Target, phosphoglycerate mutase from Bacillales: METFIYMVRHGESPKTEGNERTRGLTDKGKSDAYRITELLKGEGIEVFVSSPYQRAILTIQELARRSGQEVLVFEDLKERIFLNEDHRMPDEELFPLLDKSFSDPNFALQGGESNTICQNRSIAVLKELLKTYRGQKVALGTHGAVMTLMMGYYDKQYDMDFLLHTSKPDVYRMKFNDQELVEVKRLWCMR

Starting design, a 63-residue minibinder: MKPGLIIVIILPIAHLELLLELQEANRRIQAAPPEEQERLYQEMLARPELREAGIEITLVPNR

The predicted pose of the binder on its target:
Amino acid sequence: METFIYMVRHGESPKTEGNERTRGLTDKGKSDAYRITELLKGEGIEVFVSSPYQRAILTIQELARRSGQEVLVFEDLKERIFLNEDHRMPDEELFPLLDKSFSDPNFALQGGESNTICQNRSIAVLKELLKTYRGQKVALGTHGAVMTLMMGYYDKQYDMDFLLHTSKPDVYRMKFNDQELVEVKRLWCMR
Amino acid sequence: MKPGLIIVIILPIAHLELLLELQEANRRIQAAPPEEQERLYQEMLARPELREAGIEITLVPNR
């Protein structure tokens, strides 16, 4: 029996508003969330789950609302913590840390977590979703690093290079046979 | 108040069975006549296992 997980990386988010948990979407991010809704409306998605972070919830919220479904929020699906949730890290500081994290999965700053810890907590949720919603289609609002780590748990090709080539937003449909990943298809087309 | 999305924060994963019950409760609320929806929502919020589990429920307006 086949289960589908639609990994939905959040749309463009402002760097100057709120903190990691509360920052929303730019106008472009909001427009792209509408495009996500149009892209996925015919897929028959039955369950909507998300990171607790606002930008991820906002990216799938309209699709869930049109489907008459709640958005289920799991704390352990939050983005990789590099320093803390209150610190916005500029890209020039972040990318070297990302690169080191994918070279050394136990690397962590004080107050943050490693890629190993992030992968373990997020995969625990994903495995439970695959069990609970077996045979169904699940949308999962997520982020770049944690999405790459969840996908990389099943297939090592999903590494730093994959992360660098994803977009905001992005959509990957993962097909599972029970707990085994059997296919990944990118559904998002940048225009 | 019109029913909308319910956002449930689950900490830790061991509460998944309760989440399934809350999804069903939400479906009952969504299908109920408007005059019953507030009562059913208050019944759902009154479940003591929500506090014990640290689950928070928020109604999201339709617009």

The site centres on a target strand running from Val71 to Phe74, preceded by a loop carrying Glu70. Helices flank it, presenting Gln61, Ala64 and Arg65 on one side and Ala124, Val125, Glu128, Thr132 and Tyr133 on the other. Nothing here is measured; every structure and outcome is a computed prediction. Each variant is compared with the parent sequence, meaning the best design so far.

## Variant 1: L5M

Binder Leu5, in a loop, becomes the more flexible methionine. The starting design cannot be placed reliably on the target, so the leucine has no assignable contacts. It would seem that L5M leaves predicted affinity about where it was. The placement stays uncertain, and the parent sequence stands.

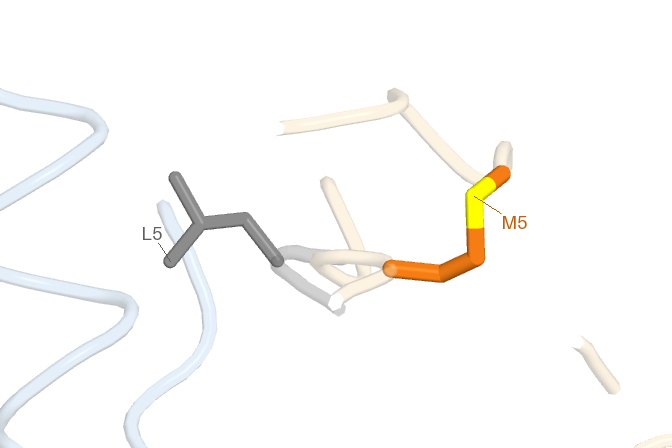
L5M, with the old binder laid onto the new pose, the old side chain gray and the new orange; target residues, blue in close-ups, are too distant to appear. Each close-up shows one of several predicted models, with close polar atoms joined by dashes; the discussion ignores those that don't recur across predictions.

## Variant 2: N26K

Asn26, in the binder's first helix and likewise without known partners, becomes a positively charged lysine. My guess from the prediction is that N26K weakens binding. Neither design docks convincingly, so contacts cannot explain the loss. Asparagine stays.

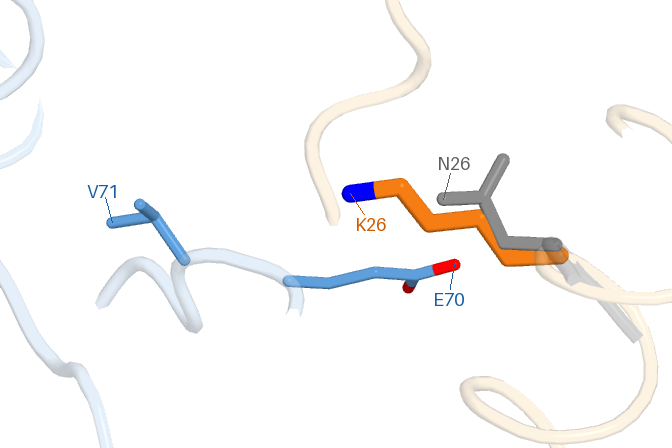
N26K near target Glu70 and Val71, with the old binder laid onto the new pose.

## Variant 3: L16R

In the same helix, Leu16, whose contacts are also undefined, becomes arginine. Predicted binding after L16R is much stronger, and this variant becomes the parent sequence.

The binder now has a credible pose, with Arg16 resting against target Thr132. Arginine offers a long stem for packing and a positive tip, which may suit the nearby target Glu128, although no salt bridge is seen.

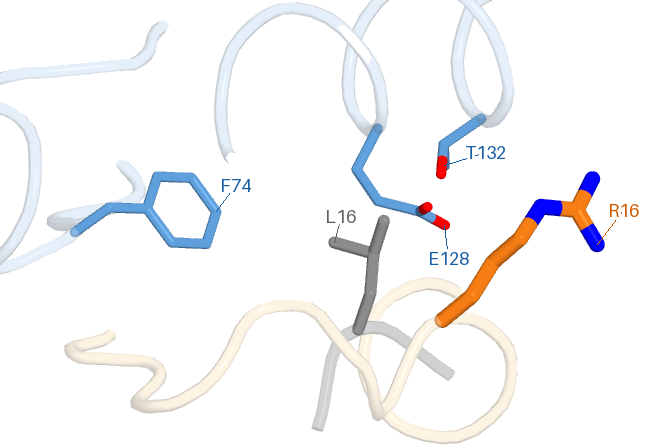
L16R with target Phe74, Glu128 and Thr132.

## Variant 4: I10E

Glutamate replaces Ile10 in the binder's first strand. The isoleucine shares a backbone hydrogen bond with target Val73 and lies against Phe74. It would seem that I10E leaves modelled affinity essentially unchanged. Glu10 makes neither contact and instead packs against target Val73, suggesting that this position does not depend on isoleucine. The substitution is not kept.

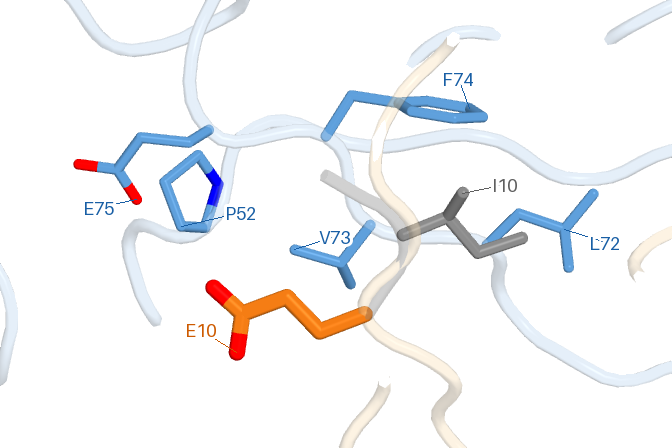
I10E with target Pro52 and Leu72 through Glu75.

## Variant 5: I13Y

Binder Ile13, a loop residue touching target Glu128, becomes tyrosine. My reading of the prediction is that I13Y leaves binding about the same. The ring only grazes target Phe74, so its extra bulk apparently finds little use. Isoleucine remains.

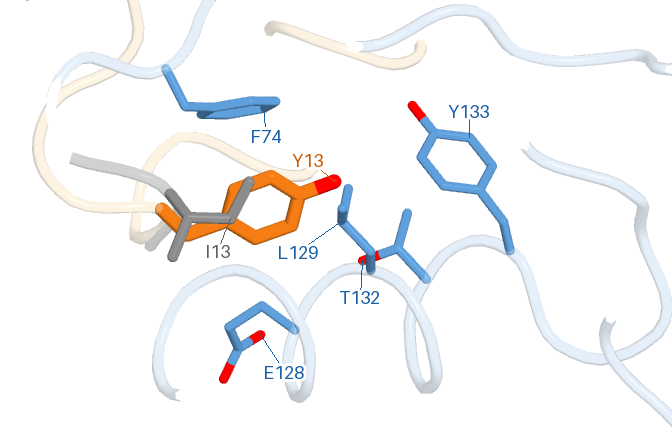
I13Y with target Phe74, Glu128, Leu129, Thr132 and Tyr133.

## Variant 6: I6L

Ile6, in the binder's first strand, pairs its backbone with target Val71 and is changed to its isomer, leucine. Computed binding after I6L is stronger, and the substitution is carried forward.

Leu6 lies against target Gln61, Ala64 and Arg65. Elsewhere, binder Ile9, Leu11 and Ala14 gain contacts with target Glu70, Leu72 and Phe74, respectively. Moving the side chain's branch one carbon outward probably fits the target helix better and lets the whole strand settle.

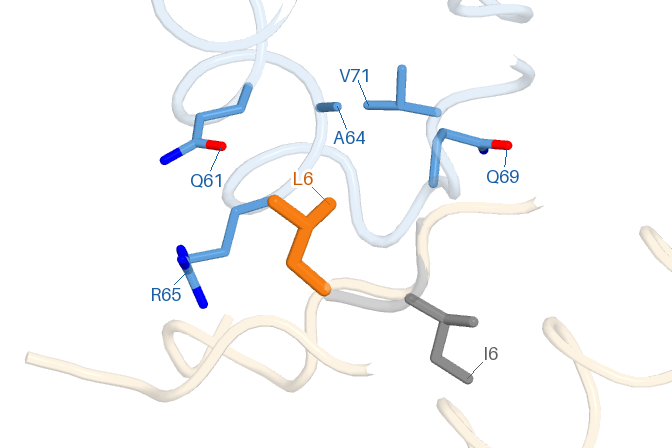
I6L with target Gln61, Ala64, Arg65 and Val71, the old binder laid onto the new pose.

## Variant 7: I7S

The neighbouring binder residue, Ile7, also pairs by backbone hydrogen bonding with target Val71. Here it becomes a small, polar serine. It would seem that I7S leaves predicted affinity far lower, and it is dropped.

The binder no longer has a reliable pose. Serine retains the same backbone groups, so the likely loss is the branched hydrophobic side chain, which favors strand geometry.

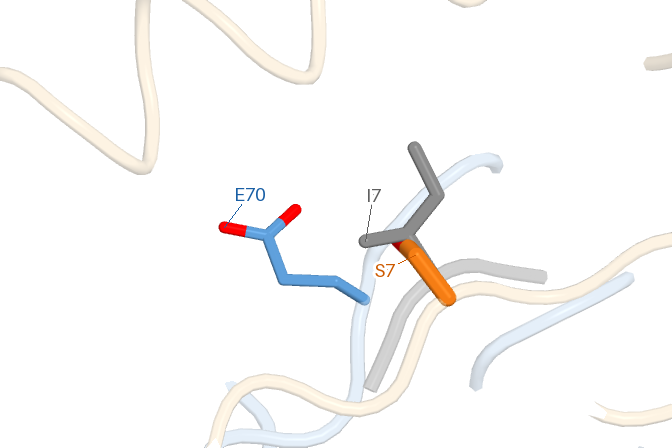
I7S beside target Glu70.

## Variant 8: R16E

Binder Arg16, resting on target Thr132, becomes glutamate, reversing its charge. My guess from the modelling is that R16E weakens binding, so arginine stays. Glu16 still touches Thr132, which points toward charge as the cause: target Glu128 may repel it, although the target's positive Lys131 is also nearby. Arginine's advantage over neutral leucine fits this reading.

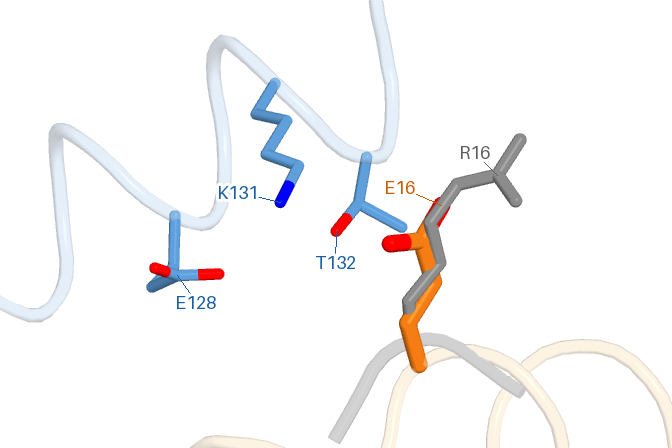
R16E with target Glu128, Lys131 and Thr132.

## Variant 9: A14G

Ala14, in the loop before the binder's first helix, touches target Phe74 and Glu128. Glycine removes its methyl group. Binding after A14G is predicted to be far stronger, and the substitution joins the parent sequence.

The Gly14 backbone now hydrogen-bonds to target Glu128. Binder Ile13 gains packing against target Phe74 and Ala124, and binder Ile7 against target Glu70, while binder Leu11 loses contact with target Leu72. Glycine's small size and backbone freedom plausibly let the loop seat its neighbours better.

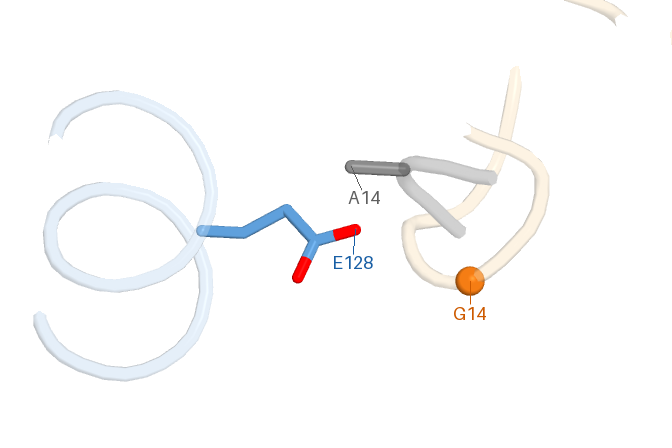
A14G beside target Glu128, with the old binder laid onto the new pose.

## Variant 10: I13F

Binder Ile13, now nestled among target Phe74, Ala124, Val125 and Glu128, becomes phenylalanine. It would seem that I13F lowers computed affinity, and it is set aside.

Phe13 keeps those partners except Phe74. Binder Ile7 also loses its contact with target Glu70, and binder Gly14 its hydrogen bond. The ring probably displaces the loop. Tyrosine may have cost nothing earlier because the loop was then less closely fitted.

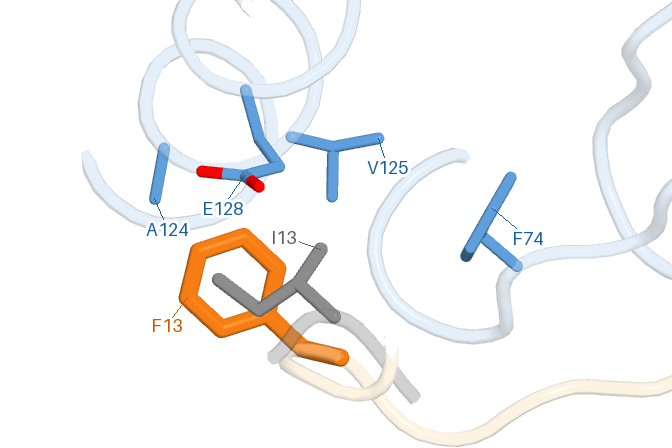
I13F with target Phe74, Ala124, Val125 and Glu128.

## Variant 11: M1I

The binder's first residue, Met1, has no lasting contact with the target and becomes isoleucine. I take the prediction to mean that M1I leaves binding roughly unchanged. Ile1 finds no stable partner either, as one might expect of a loose terminus. Methionine stays.

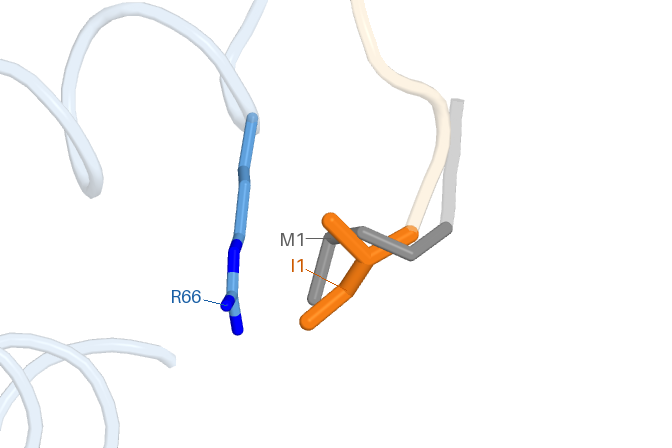
M1I with target Arg66.

## Variant 12: N62D

Asn62, in the binder's terminal loop, just brushes target Arg65 and becomes aspartate. Modelled binding after N62D is about the same, so the parent sequence stands. Asp62 forms a salt bridge with Arg65, but binder Gly14 loses its hydrogen bond to target Glu128. The changes may cancel, or a salt bridge on a mobile tail may simply be worth little.

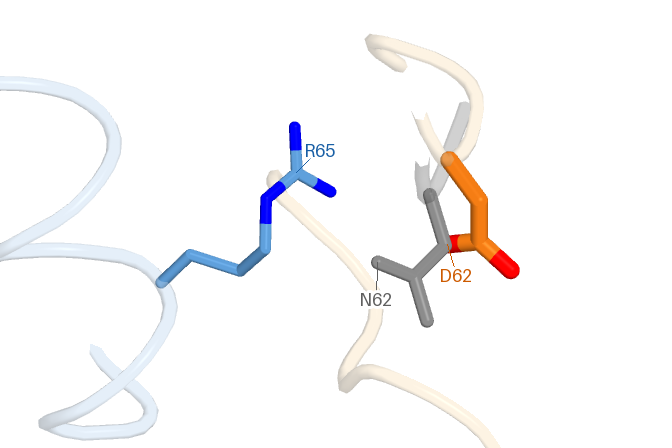
N62D beside target Arg65.

## Variant 13: I10Y

Binder Ile10, which in this parent sequence leans on target Val73, becomes tyrosine. It would seem that I10Y leaves expected affinity much as it was, and it is not adopted. Tyr10 touches the same valine. Together with the glutamate variant, this suggests a position tolerant of both bulk and charge.

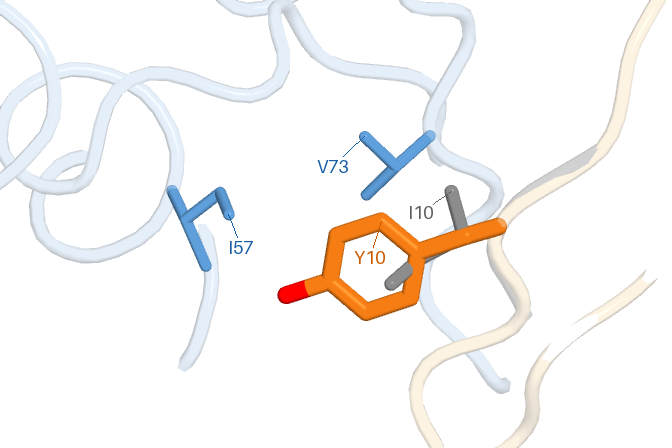
I10Y with target Ile57 and Val73.

## Variant 14: V60L

Val60, in the binder's second strand, lightly contacts target Gln61 and Arg65 and is lengthened to leucine. My guess from the computation is that V60L makes little difference to binding. Leu60 reaches Gln61 more fully, but this peripheral contact apparently adds little. Valine is retained.

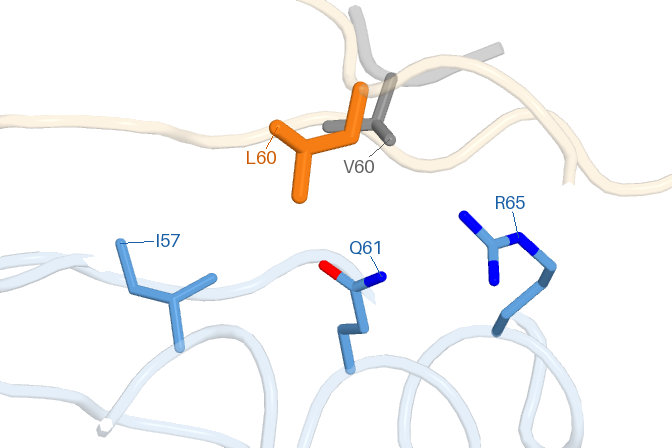
V60L with target Ile57, Gln61 and Arg65.

## Variant 15: I7K

Lysine replaces binder Ile7, which now lies against target Glu70 while pairing with Val71. Predicted binding after I7K is weaker, and isoleucine stays.

Lys7 keeps the backbone bond but loses the packing against Glu70, despite their opposite charges. Binder Leu6 gains contact with target Val71, and binder Arg27 forms a hydrogen bond to the target's Gly68 backbone and a salt bridge with Glu70. These gains do not compensate. As with serine, losing a hydrophobic, strand-favoring side chain is the likely cost.

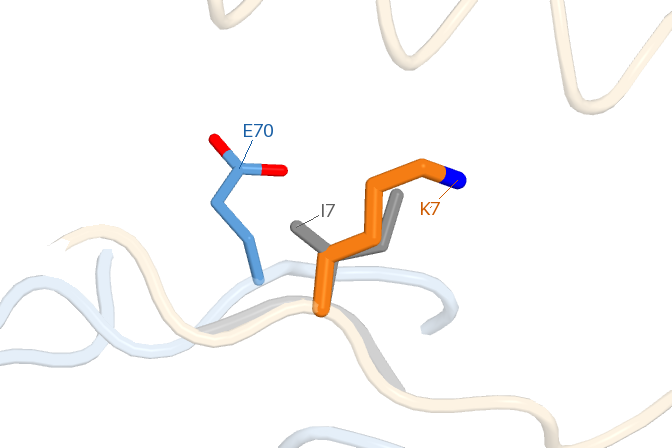
I7K beside target Glu70.

## The best design and what the target wants

The best design combines I6L, A14G and L16R. It has a confidently modelled interface and is predicted to bind far better than the start.

Final sequence: MKPGLLIVIILPIGHRELLLELQEANRRIQAAPPEEQERLYQEMLARPELREAGIEITLVPNR

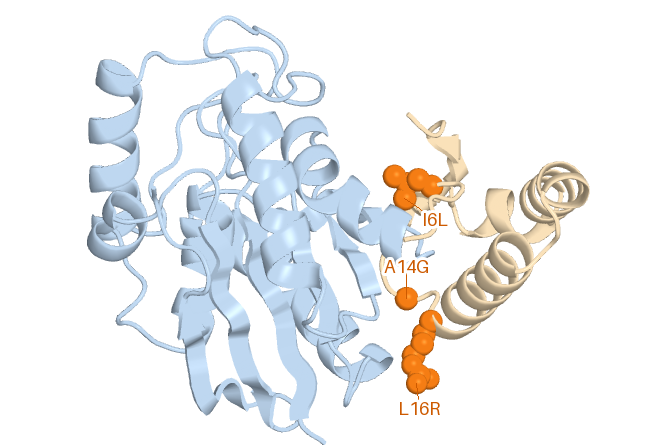
The final complex, with the target pale blue, the binder pale orange and side chains that differ from the start as orange spheres.

The predictions favor a binder strand that pairs with the target's strand, with the backbones of binder Ile7, Ile9 and Leu11 hydrogen-bonding along target Val71 and Val73. Binder position 7 does best with branched, hydrophobic isoleucine, and position 6 with leucine, which reaches target Gln61 and Arg65.

In the following binder loop, they favor isoleucine at 13, fitted between target Phe74 and the helix bearing Ala124, and glycine at 14, whose backbone meets target Glu128. In the binder's helix, they favor arginine at 16, against target Thr132. That helix also places Leu19 on target Leu72 and hydrogen-bonds through Gln23 to target Glu70 and Tyr133, though neither position is varied. Binder Asn26 bonds to Glu70 too.

The predictions argue against serine or lysine at binder position 7, phenylalanine at 13, glutamate at 16 and lysine at 26. Positions 1, 5, 10, 60 and 62 tolerate the substitutions tried but gain nothing clear from them, even where a new contact appears.